# Substitutions in an antibody Fv modelled against UniProt Q9YH85

Target sequence, from the protein with UniProt accession Q9YH85: ASCIVSGYGHYLTFDGFSFDFQSSCALVLCTTIHGACERSDTFPTFTVTVTAKNEDRDTSLACVVKQVEVEVFNYYIVIHRAYKYTVMINNERLYLPLKLGQGKVNIFAFGFHIVVETDFGLKVVYDWKTFLSVTIPRSFQNLTYGLCGRYNGNPDDDLVAAGGTPRFGVTDFVQSWAKRDTFCR

Starting Fv, numbered sequentially along each chain: VH: QVQLVQSGAEVKKPGSSVKVSCKASGYTFSSYFMSWVRQAPGQGLEWIGGIFPELGVTNYNAKFQGRVTITVDKSTTTAYMELSSLRSEDTAVYFCAREPGRTYKLGMDVWGQGTTVTVSS VL: DIQMTQSPSSLSASVGDRVTITCKASQSIDSYLAWYQQKPGKAPKFLIYAASSLQSGVPDRFSGSGSGTDFTLTISSLQPEDFATYFCQQLYDNLYTFGQGTKLEIK

Co-folded model of the target and the binder:
Amino acid sequence: ASCIVSGYGHYLTFDGFSFDFQSSCALVLCTTIHGACERSDTFPTFTVTVTAKNEDRDTSLACVVKQVEVEVFNYYIVIHRAYKYTVMINNERLYLPLKLGQGKVNIFAFGFHIVVETDFGLKVVYDWKTFLSVTIPRSFQNLTYGLCGRYNGNPDDDLVAAGGTPRFGVTDFVQSWAKRDTFCR
Amino acid sequence: QVQLVQSGAEVKKPGSSVKVSCKASGYTFSSYFMSWVRQAPGQGLEWIGGIFPELGVTNYNAKFQGRVTITVDKSTTTAYMELSSLRSEDTAVYFCAREPGRTYKLGMDVWGQGTTVTVSS
Amino acid sequence: DIQMTQSPSSLSASVGDRVTITCKASQSIDSYLAWYQQKPGKAPKFLIYAASSLQSGVPDRFSGSGSGTDFTLTISSLQPEDFATYFCQQLYDNLYTFGQGTKLEIK
């Protein structure tokens, strides 16, 4: 299944629920790490975070994806639109293509997209501007949280806040998935 | 062995649509980004748009936005470009071209033979 | 949009000549530039990637150089089969753009 972020702050969850929200916060799109300790022995853990920015010169109020972060295995991968065809990995900037851990993570160009692909089937595709997709295999059903929802076939329960509380309106839902270590609105 | 074979020439009236096909063979179709490029008589090359075949994600040159649709059929390894509301300035040779992924050798390494589309009243 | 301007638009040269074609980008594209050769009635042929690296099967009389905004294609000793139009293309931005082309005529 795929979760999509597109221009103008549009989000489509794994379960097909869509919403619009514009934020400059770093937002957790999809994570397998939620609440109490998760057992990493049963499935790989990862987190995908998106940061958006409003473009001042676009009268249609365009919202670009400024930065994508992927945390997986022992890699912290930062993709920033200002540094095309490079990524930061554990605070070191590297040129594409990259093969990490003998193929556990591959990072490469495909057309004018960057692709992050793992050996367990996580795939992140970003066009350096407005399009971001996160694809995960069916084995992650009911194992994910974040703005991309629960991946359980039910779009009505995708608005689960970071604390696991009952669903809220879109604003409260999105703000609950903002990373607390950055100032944002 | 690697080939992109396009459909034959078309003559169209203004206001109609054309759909050009590009059959790929000899390689793993999903490993290459597929672009469409046109060339009007006596003119340069113009990128129309492209598609990421595995995901069906398209990007279009804004000049053609709203008039062009690019699709793929993965089962037949065929890409399609449909251009609607044709005008006389759409008369051109239309090429498909692939671009390899997973490489630092960026560029359109294999092109189709071209499909001439003539728009005349 | 990143605009690619080639010069000259056409040139005539003799077999054995050294020719240089330039391509200028409206903003930095790092080294994400390709060169293509197109003969009349044919599809373009990929010559050079990453501004300076030859594609497999391209004769070594072709060379490319440059980075940022200014790029050149050089043919060190022109051959009769080099009569063609040459295009540069940027692959930096998500709207690919080509130069307008340089027509190289022999003689």

All structures and effects described here are predictions from a model, and none has been checked by experiment.

## 1. VH V57W

The first mutant places tryptophan at VH Val57, a CDR-H2 residue that rests against target Phe131. Predicted affinity falls sharply. The model cannot place this mutant reliably, so it is only a conjecture that the indole is too bulky for the site. The starting Fv remains the working design.

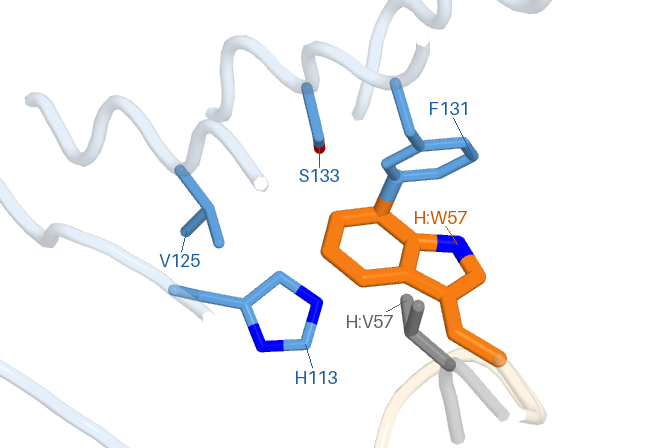
VH V57W beside target His113, Val125, Phe131 and Ser133, with the old side chain in gray, the new one in orange and target residues in blue. The close-ups each come from a single predicted structure, whose polar contacts are dashed; some don't hold up in repeat predictions, and the text doesn't count them.

## 2. VH Y104I

VH Tyr104 in CDR-H3, which only grazes target Pro97, becomes isoleucine. The model suggests that this probably diminishes binding, and tyrosine stays. Ile104 makes an equally marginal contact with target Leu96. Elsewhere, VH Asn59 gains a hydrogen bond to target Asp127, but VH Glu54 approaches target Glu117, where repulsion between the carboxylates may be a cost.

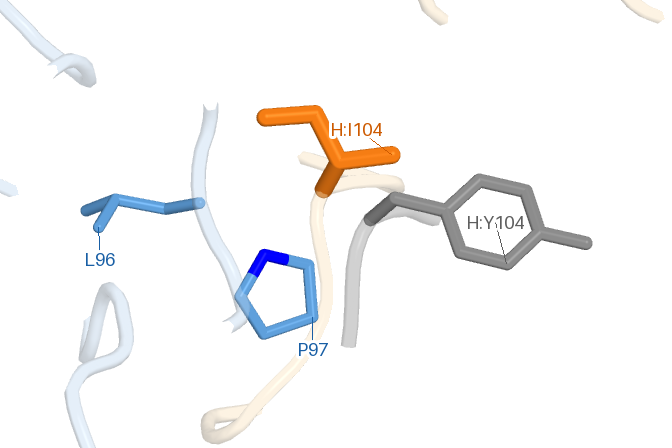
VH Y104I with target Leu96 and Pro97.

## 3. VH V57Y

Tyrosine now replaces VH Val57, the neighbour of target Phe131. This mutant is predicted to bind more tightly and becomes the working design. Tyr57 lies across target Val125, Phe131 and Ser133 and hydrogen-bonds to the serine, while VH Leu55 loses contact with that valine. A single ring with a polar tip appears to cover this surface better than valine, without the bulk of tryptophan.

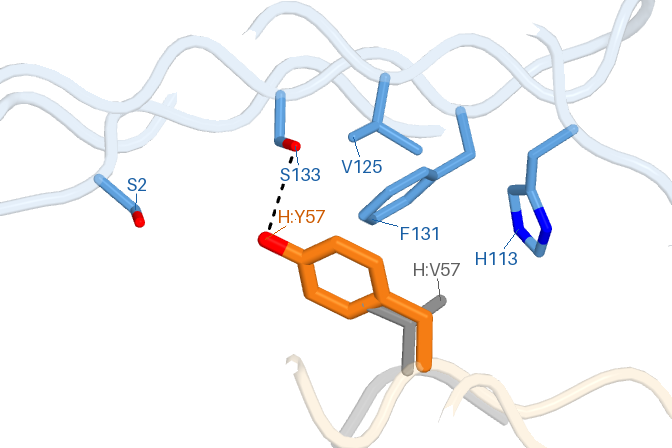
VH V57Y among target His113, Val125, Phe131 and Ser133.

## 4. VH Y57F/VL L95A

This pair removes the VH Tyr57 hydroxyl, at a residue hydrogen-bonded to target Ser133, and shortens VL Leu95 in CDR-L3, which brushes target Phe112. Predicted affinity probably falls, so neither substitution is kept. Phe57 preserves the packing but not the hydrogen bond, and Ala95 remains peripheral. VH Arg102 also loses its backbone bond to target Ala109. The missing hydroxyl is a plausible cause, although the pair does not isolate it.

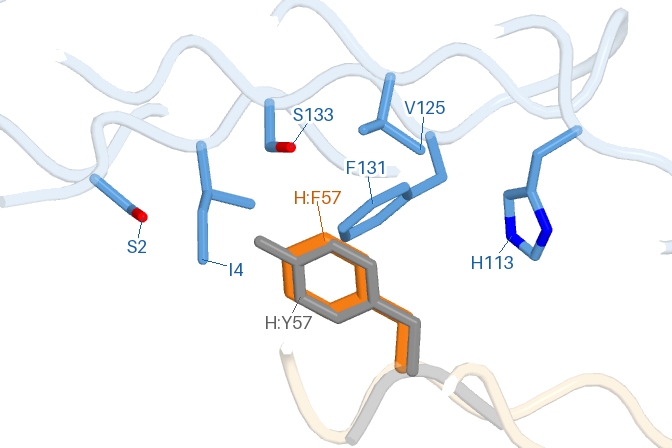
VH Y57F with target Val125, Phe131 and Ser133.

## 5. VH F33S/F52L

Two aromatic rings give way to serine and leucine. VH Phe33 in CDR-H1 covers target Phe110, Gly111 and Phe112, while VH Phe52 in CDR-H2 meets target Phe110, His113, Val115 and Val125. The substitutions are expected to reduce affinity and are set aside. Ser33 scarcely reaches the target, Leu52 misses both valines, and the salt bridge from VH Glu54 to target Lys123 disappears. Thinner hydrophobic cover around target Phe110 and Phe112 may explain the loss.

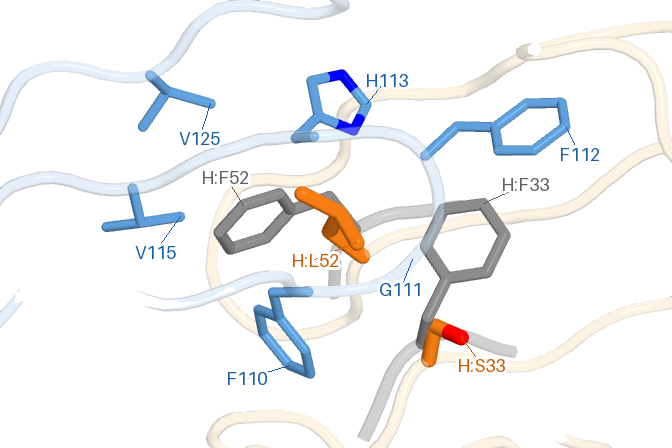
VH F33S/F52L with target Phe110, Gly111, Phe112, His113, Val115 and Val125.

## 6. VH F52I/VL L95P

Isoleucine replaces VH Phe52 against target Phe110, His113, Val115 and Val125, and proline replaces VL Leu95 at the edge of target Phe112. Together they are predicted to boost binding, and both enter the working design.

Ile52 keeps only target Phe110 and His113, and Pro95 has no persistent contact. In CDR-H3, however, VH Arg102 gains packing against target Phe110, while VH Lys105 meets target Tyr85 and hydrogen-bonds to the backbone of target Gly111. The loops may be better seated, perhaps with proline stiffening CDR-L3, but neither substitution can be credited alone.

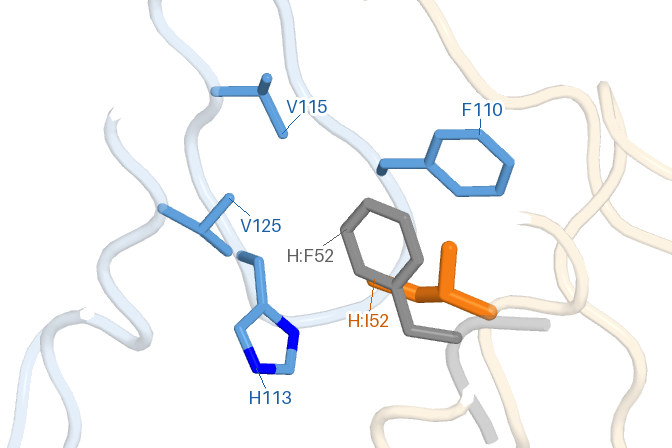
VH F52I beside target Phe110, His113, Val115 and Val125.

## 7. VH I52F/VL Y92N

VH Ile52, touching target Phe110 and His113, reverts to phenylalanine. Asparagine replaces VL Tyr92 in CDR-L3, which lies against target Lys84 and Tyr85 and makes a backbone hydrogen bond to the latter. By the model, this mutant is far less likely to bind, and it is dropped. No dependable structure emerges to show whether the restored ring, the lost ring or both are responsible.

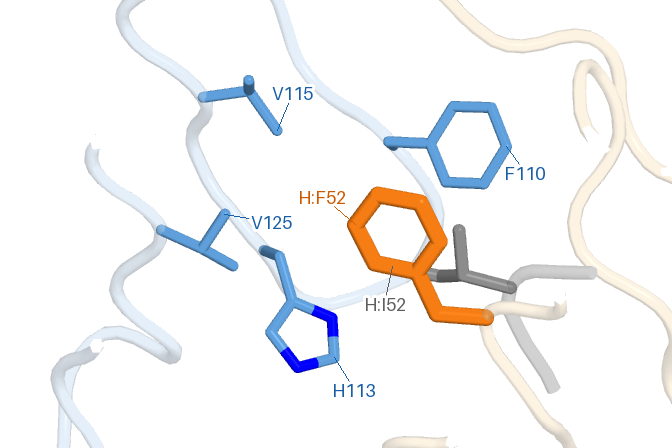
VH I52F with target Phe110, His113, Val115 and Val125.

## 8. VL Y92E

Here VL Tyr92 alone changes, placing glutamate beside target Lys84 and Tyr85. Predicted affinity is essentially unchanged, and the working design keeps tyrosine. Glu92 forms a salt bridge and a backbone hydrogen bond with target Lys84, which seem to compensate for the lost aromatic packing.

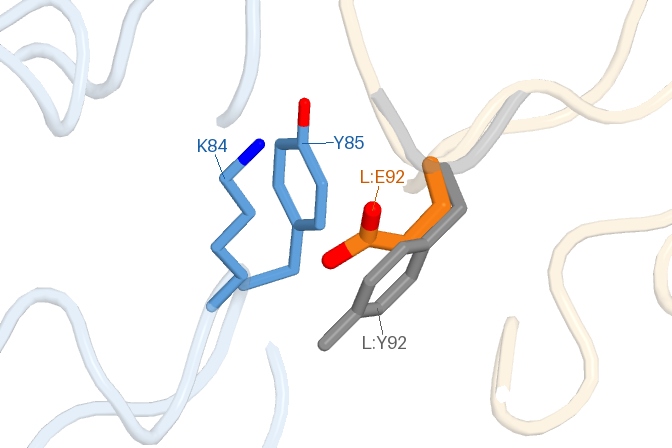
VL Y92E next to target Lys84 and Tyr85.

## 9. VH Y32D

Aspartate replaces VH Tyr32, a CDR-H1 residue in glancing contact with target Phe110. The mutant is predicted to bind more weakly and is not retained. Asp32 touches just as lightly, but the Fv shifts on the target. Despite some new contacts, VH Tyr57 loses its packing with target Val125 and its bond to target Ser133, and VH Arg102 loses its backbone bond to target Ala109. The penalty therefore looks indirect.

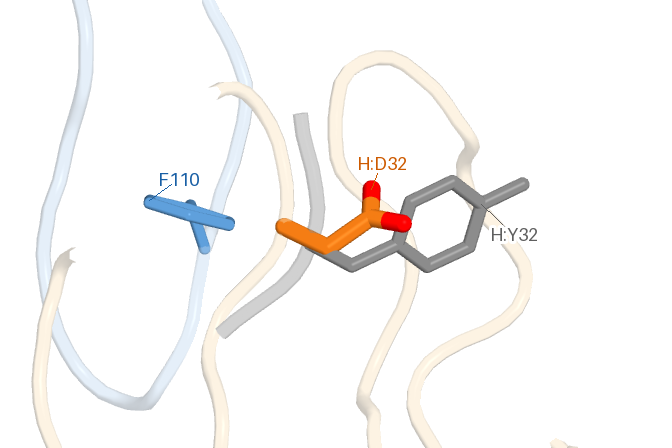
VH Y32D near target Phe110, with the previous binder superimposed on the new pose.

## 10. VH K105Y

VH Lys105 in CDR-H3 contacts target Tyr85 and Ala109 and hydrogen-bonds to the backbone of target Gly111. Changing it to tyrosine is predicted to diminish binding, so the working design stands. Tyr105 finds no lasting partner, VH Arg102 loses contact with target Phe110, and VH Glu54 loses its salt bridge to target Lys123. The ring may fit poorly where the flexible lysine lay.

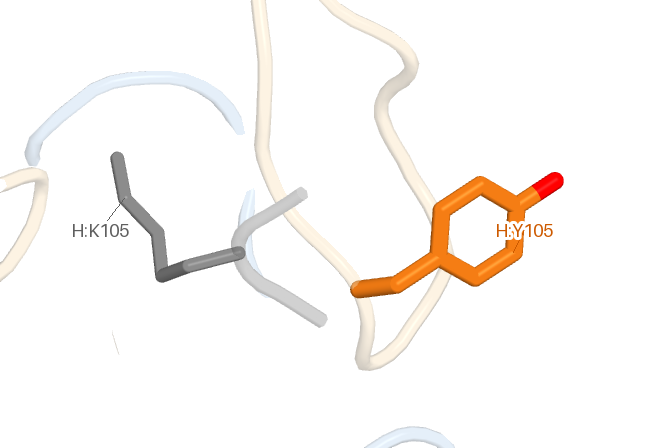
VH K105Y, with the previous binder superimposed on the new pose.

## 11. VH I52F/VL D93K

Phenylalanine again replaces VH Ile52 beside target Phe110 and His113, now with a charge reversal at VL Asp93, the CDR-L3 salt-bridge partner of target Lys84. A large drop in affinity is expected, and the pair is discarded. The modelled complex is too uncertain to interpret. Repulsion between the lysines is plausible, but I52F occurs in both this mutant and mutant 7 and may contribute.

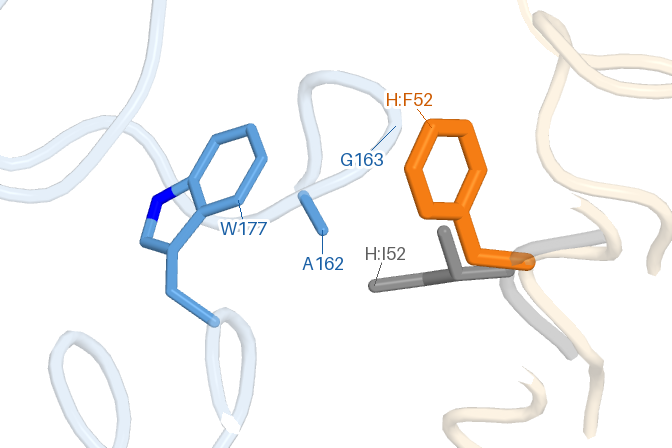
VH I52F with target Ala162, Gly163 and Trp177, the previous binder being superimposed on the new pose.

## 12. VH K105P

Proline takes the place of VH Lys105, which touches target Tyr85 and Ala109 and bonds to the backbone of target Gly111. Predicted affinity rises, and the substitution joins the working design. Pro105 retains only the Tyr85 contact. VH Leu55 now leans on target Lys123 as the VH Glu54 salt bridge is lost, and VH Tyr57 gains packing against target Ser133. These exchanges do not clearly explain the gain; proline may hold CDR-H3 in a suitable conformation.

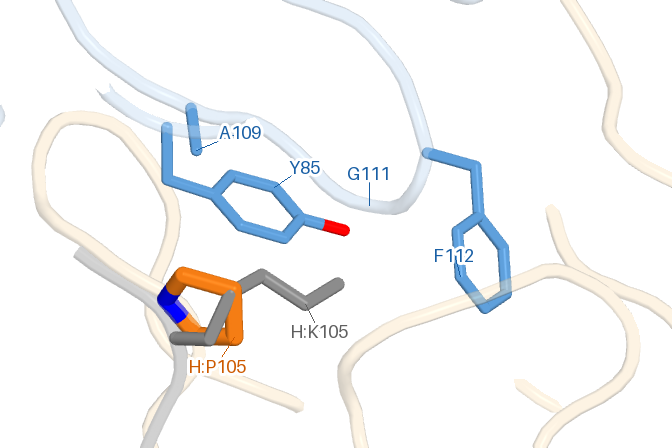
VH K105P among target Tyr85, Ala109, Gly111 and Phe112.

## 13. VH T103Y

VH Thr103 in CDR-H3, whose backbone pairs with that of target Ala109, becomes tyrosine. Predicted binding holds about level, and threonine stays. Tyr103 preserves the hydrogen bond and adds packing against target Pro97, suggesting that the main chain matters more here than the side chain.

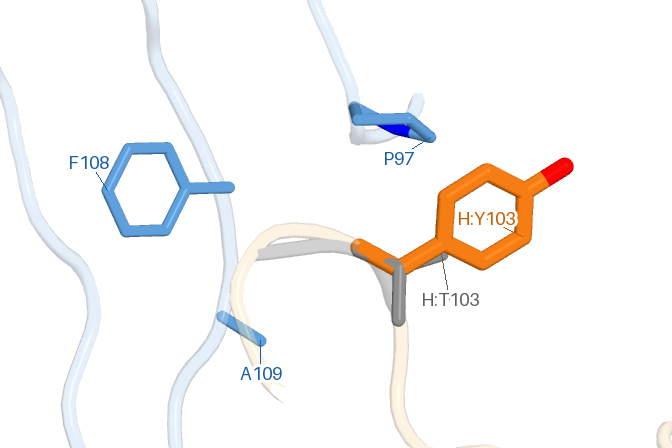
VH T103Y with target Pro97, Phe108 and Ala109.

## 14. VH I52W/P105W

Tryptophan replaces both VH Ile52, against target Phe110 and His113, and VH Pro105, against target Tyr85. The mutant is predicted to bind far more weakly and is rejected. Trp52 additionally reaches target Val115 and Val125, but Trp105 makes no stable contact, and VH Asn59 loses its bond to the backbone of target Phe112. Trp105 resembles Tyr105 in disengaging, although either tryptophan could contribute to the loss.

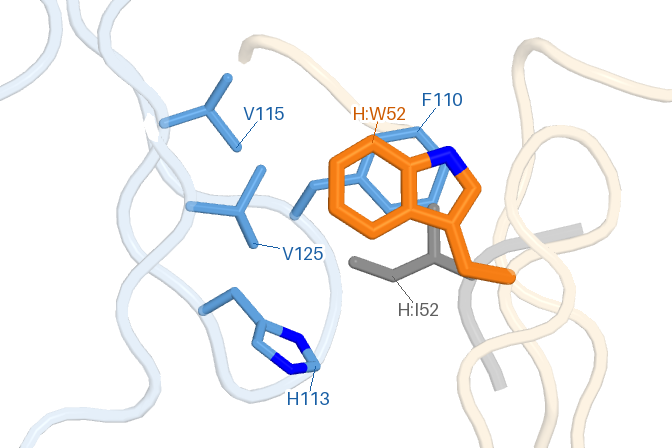
VH I52W beside target Phe110, His113, Val115 and Val125.

## The final design and the target's preferences

The best design is mutant 12, which carries VH F52I/V57Y/K105P and VL L95P. Its interface is modelled with confidence, and it is predicted to bind far more tightly than the starting Fv.

Final sequence: VH: QVQLVQSGAEVKKPGSSVKVSCKASGYTFSSYFMSWVRQAPGQGLEWIGGIIPELGYTNYNAKFQGRVTITVDKSTTTAYMELSSLRSEDTAVYFCAREPGRTYPLGMDVWGQGTTVTVSS VL: DIQMTQSPSSLSASVGDRVTITCKASQSIDSYLAWYQQKPGKAPKFLIYAASSLQSGVPDRFSGSGSGTDFTLTISSLQPEDFATYFCQQLYDNPYTFGQGTKLEIK

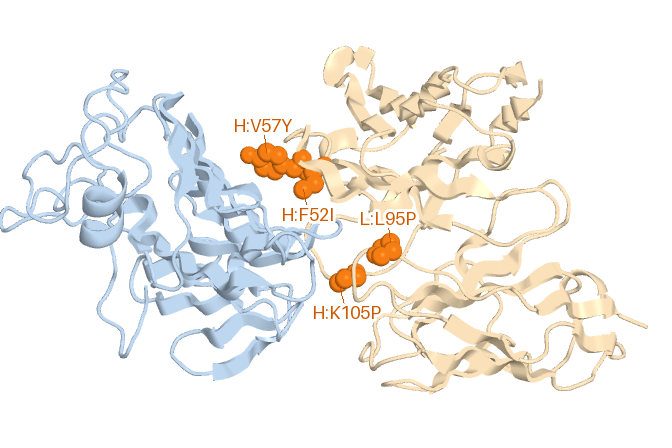
The final complex, with the target in pale blue, the binder in pale orange and side chains that differ from the start as orange spheres.

The predictions favor hydrophobic cover over target residues Phe110 to His113, supplied by VH Phe33, Trp47 and Ile52 and VL Tyr96, with hydrogen bonds from VH Asn59. At VH 57 they favor tyrosine, which spans target Val125 and Phe131 and bonds to target Ser133. The backbones of VH Arg102 and Thr103 pair with target Ala109, and the arginine forms a salt bridge with target Glu117. Target Lys84 is met by an acidic VL Asp93 and by either tyrosine or glutamate at VL 92. Proline is favored at VH 105, against target Tyr85, and at VL 95 in combination with VH Ile52.

The model disfavors tryptophan at VH 57, aromatic residues at VH 105, aspartate at VH 32 and probably isoleucine at VH 104. On the evidence of paired substitutions only, it also argues against returning a large ring to VH 52, shrinking VH Phe33, or placing asparagine at VL 92 or lysine at VL 93.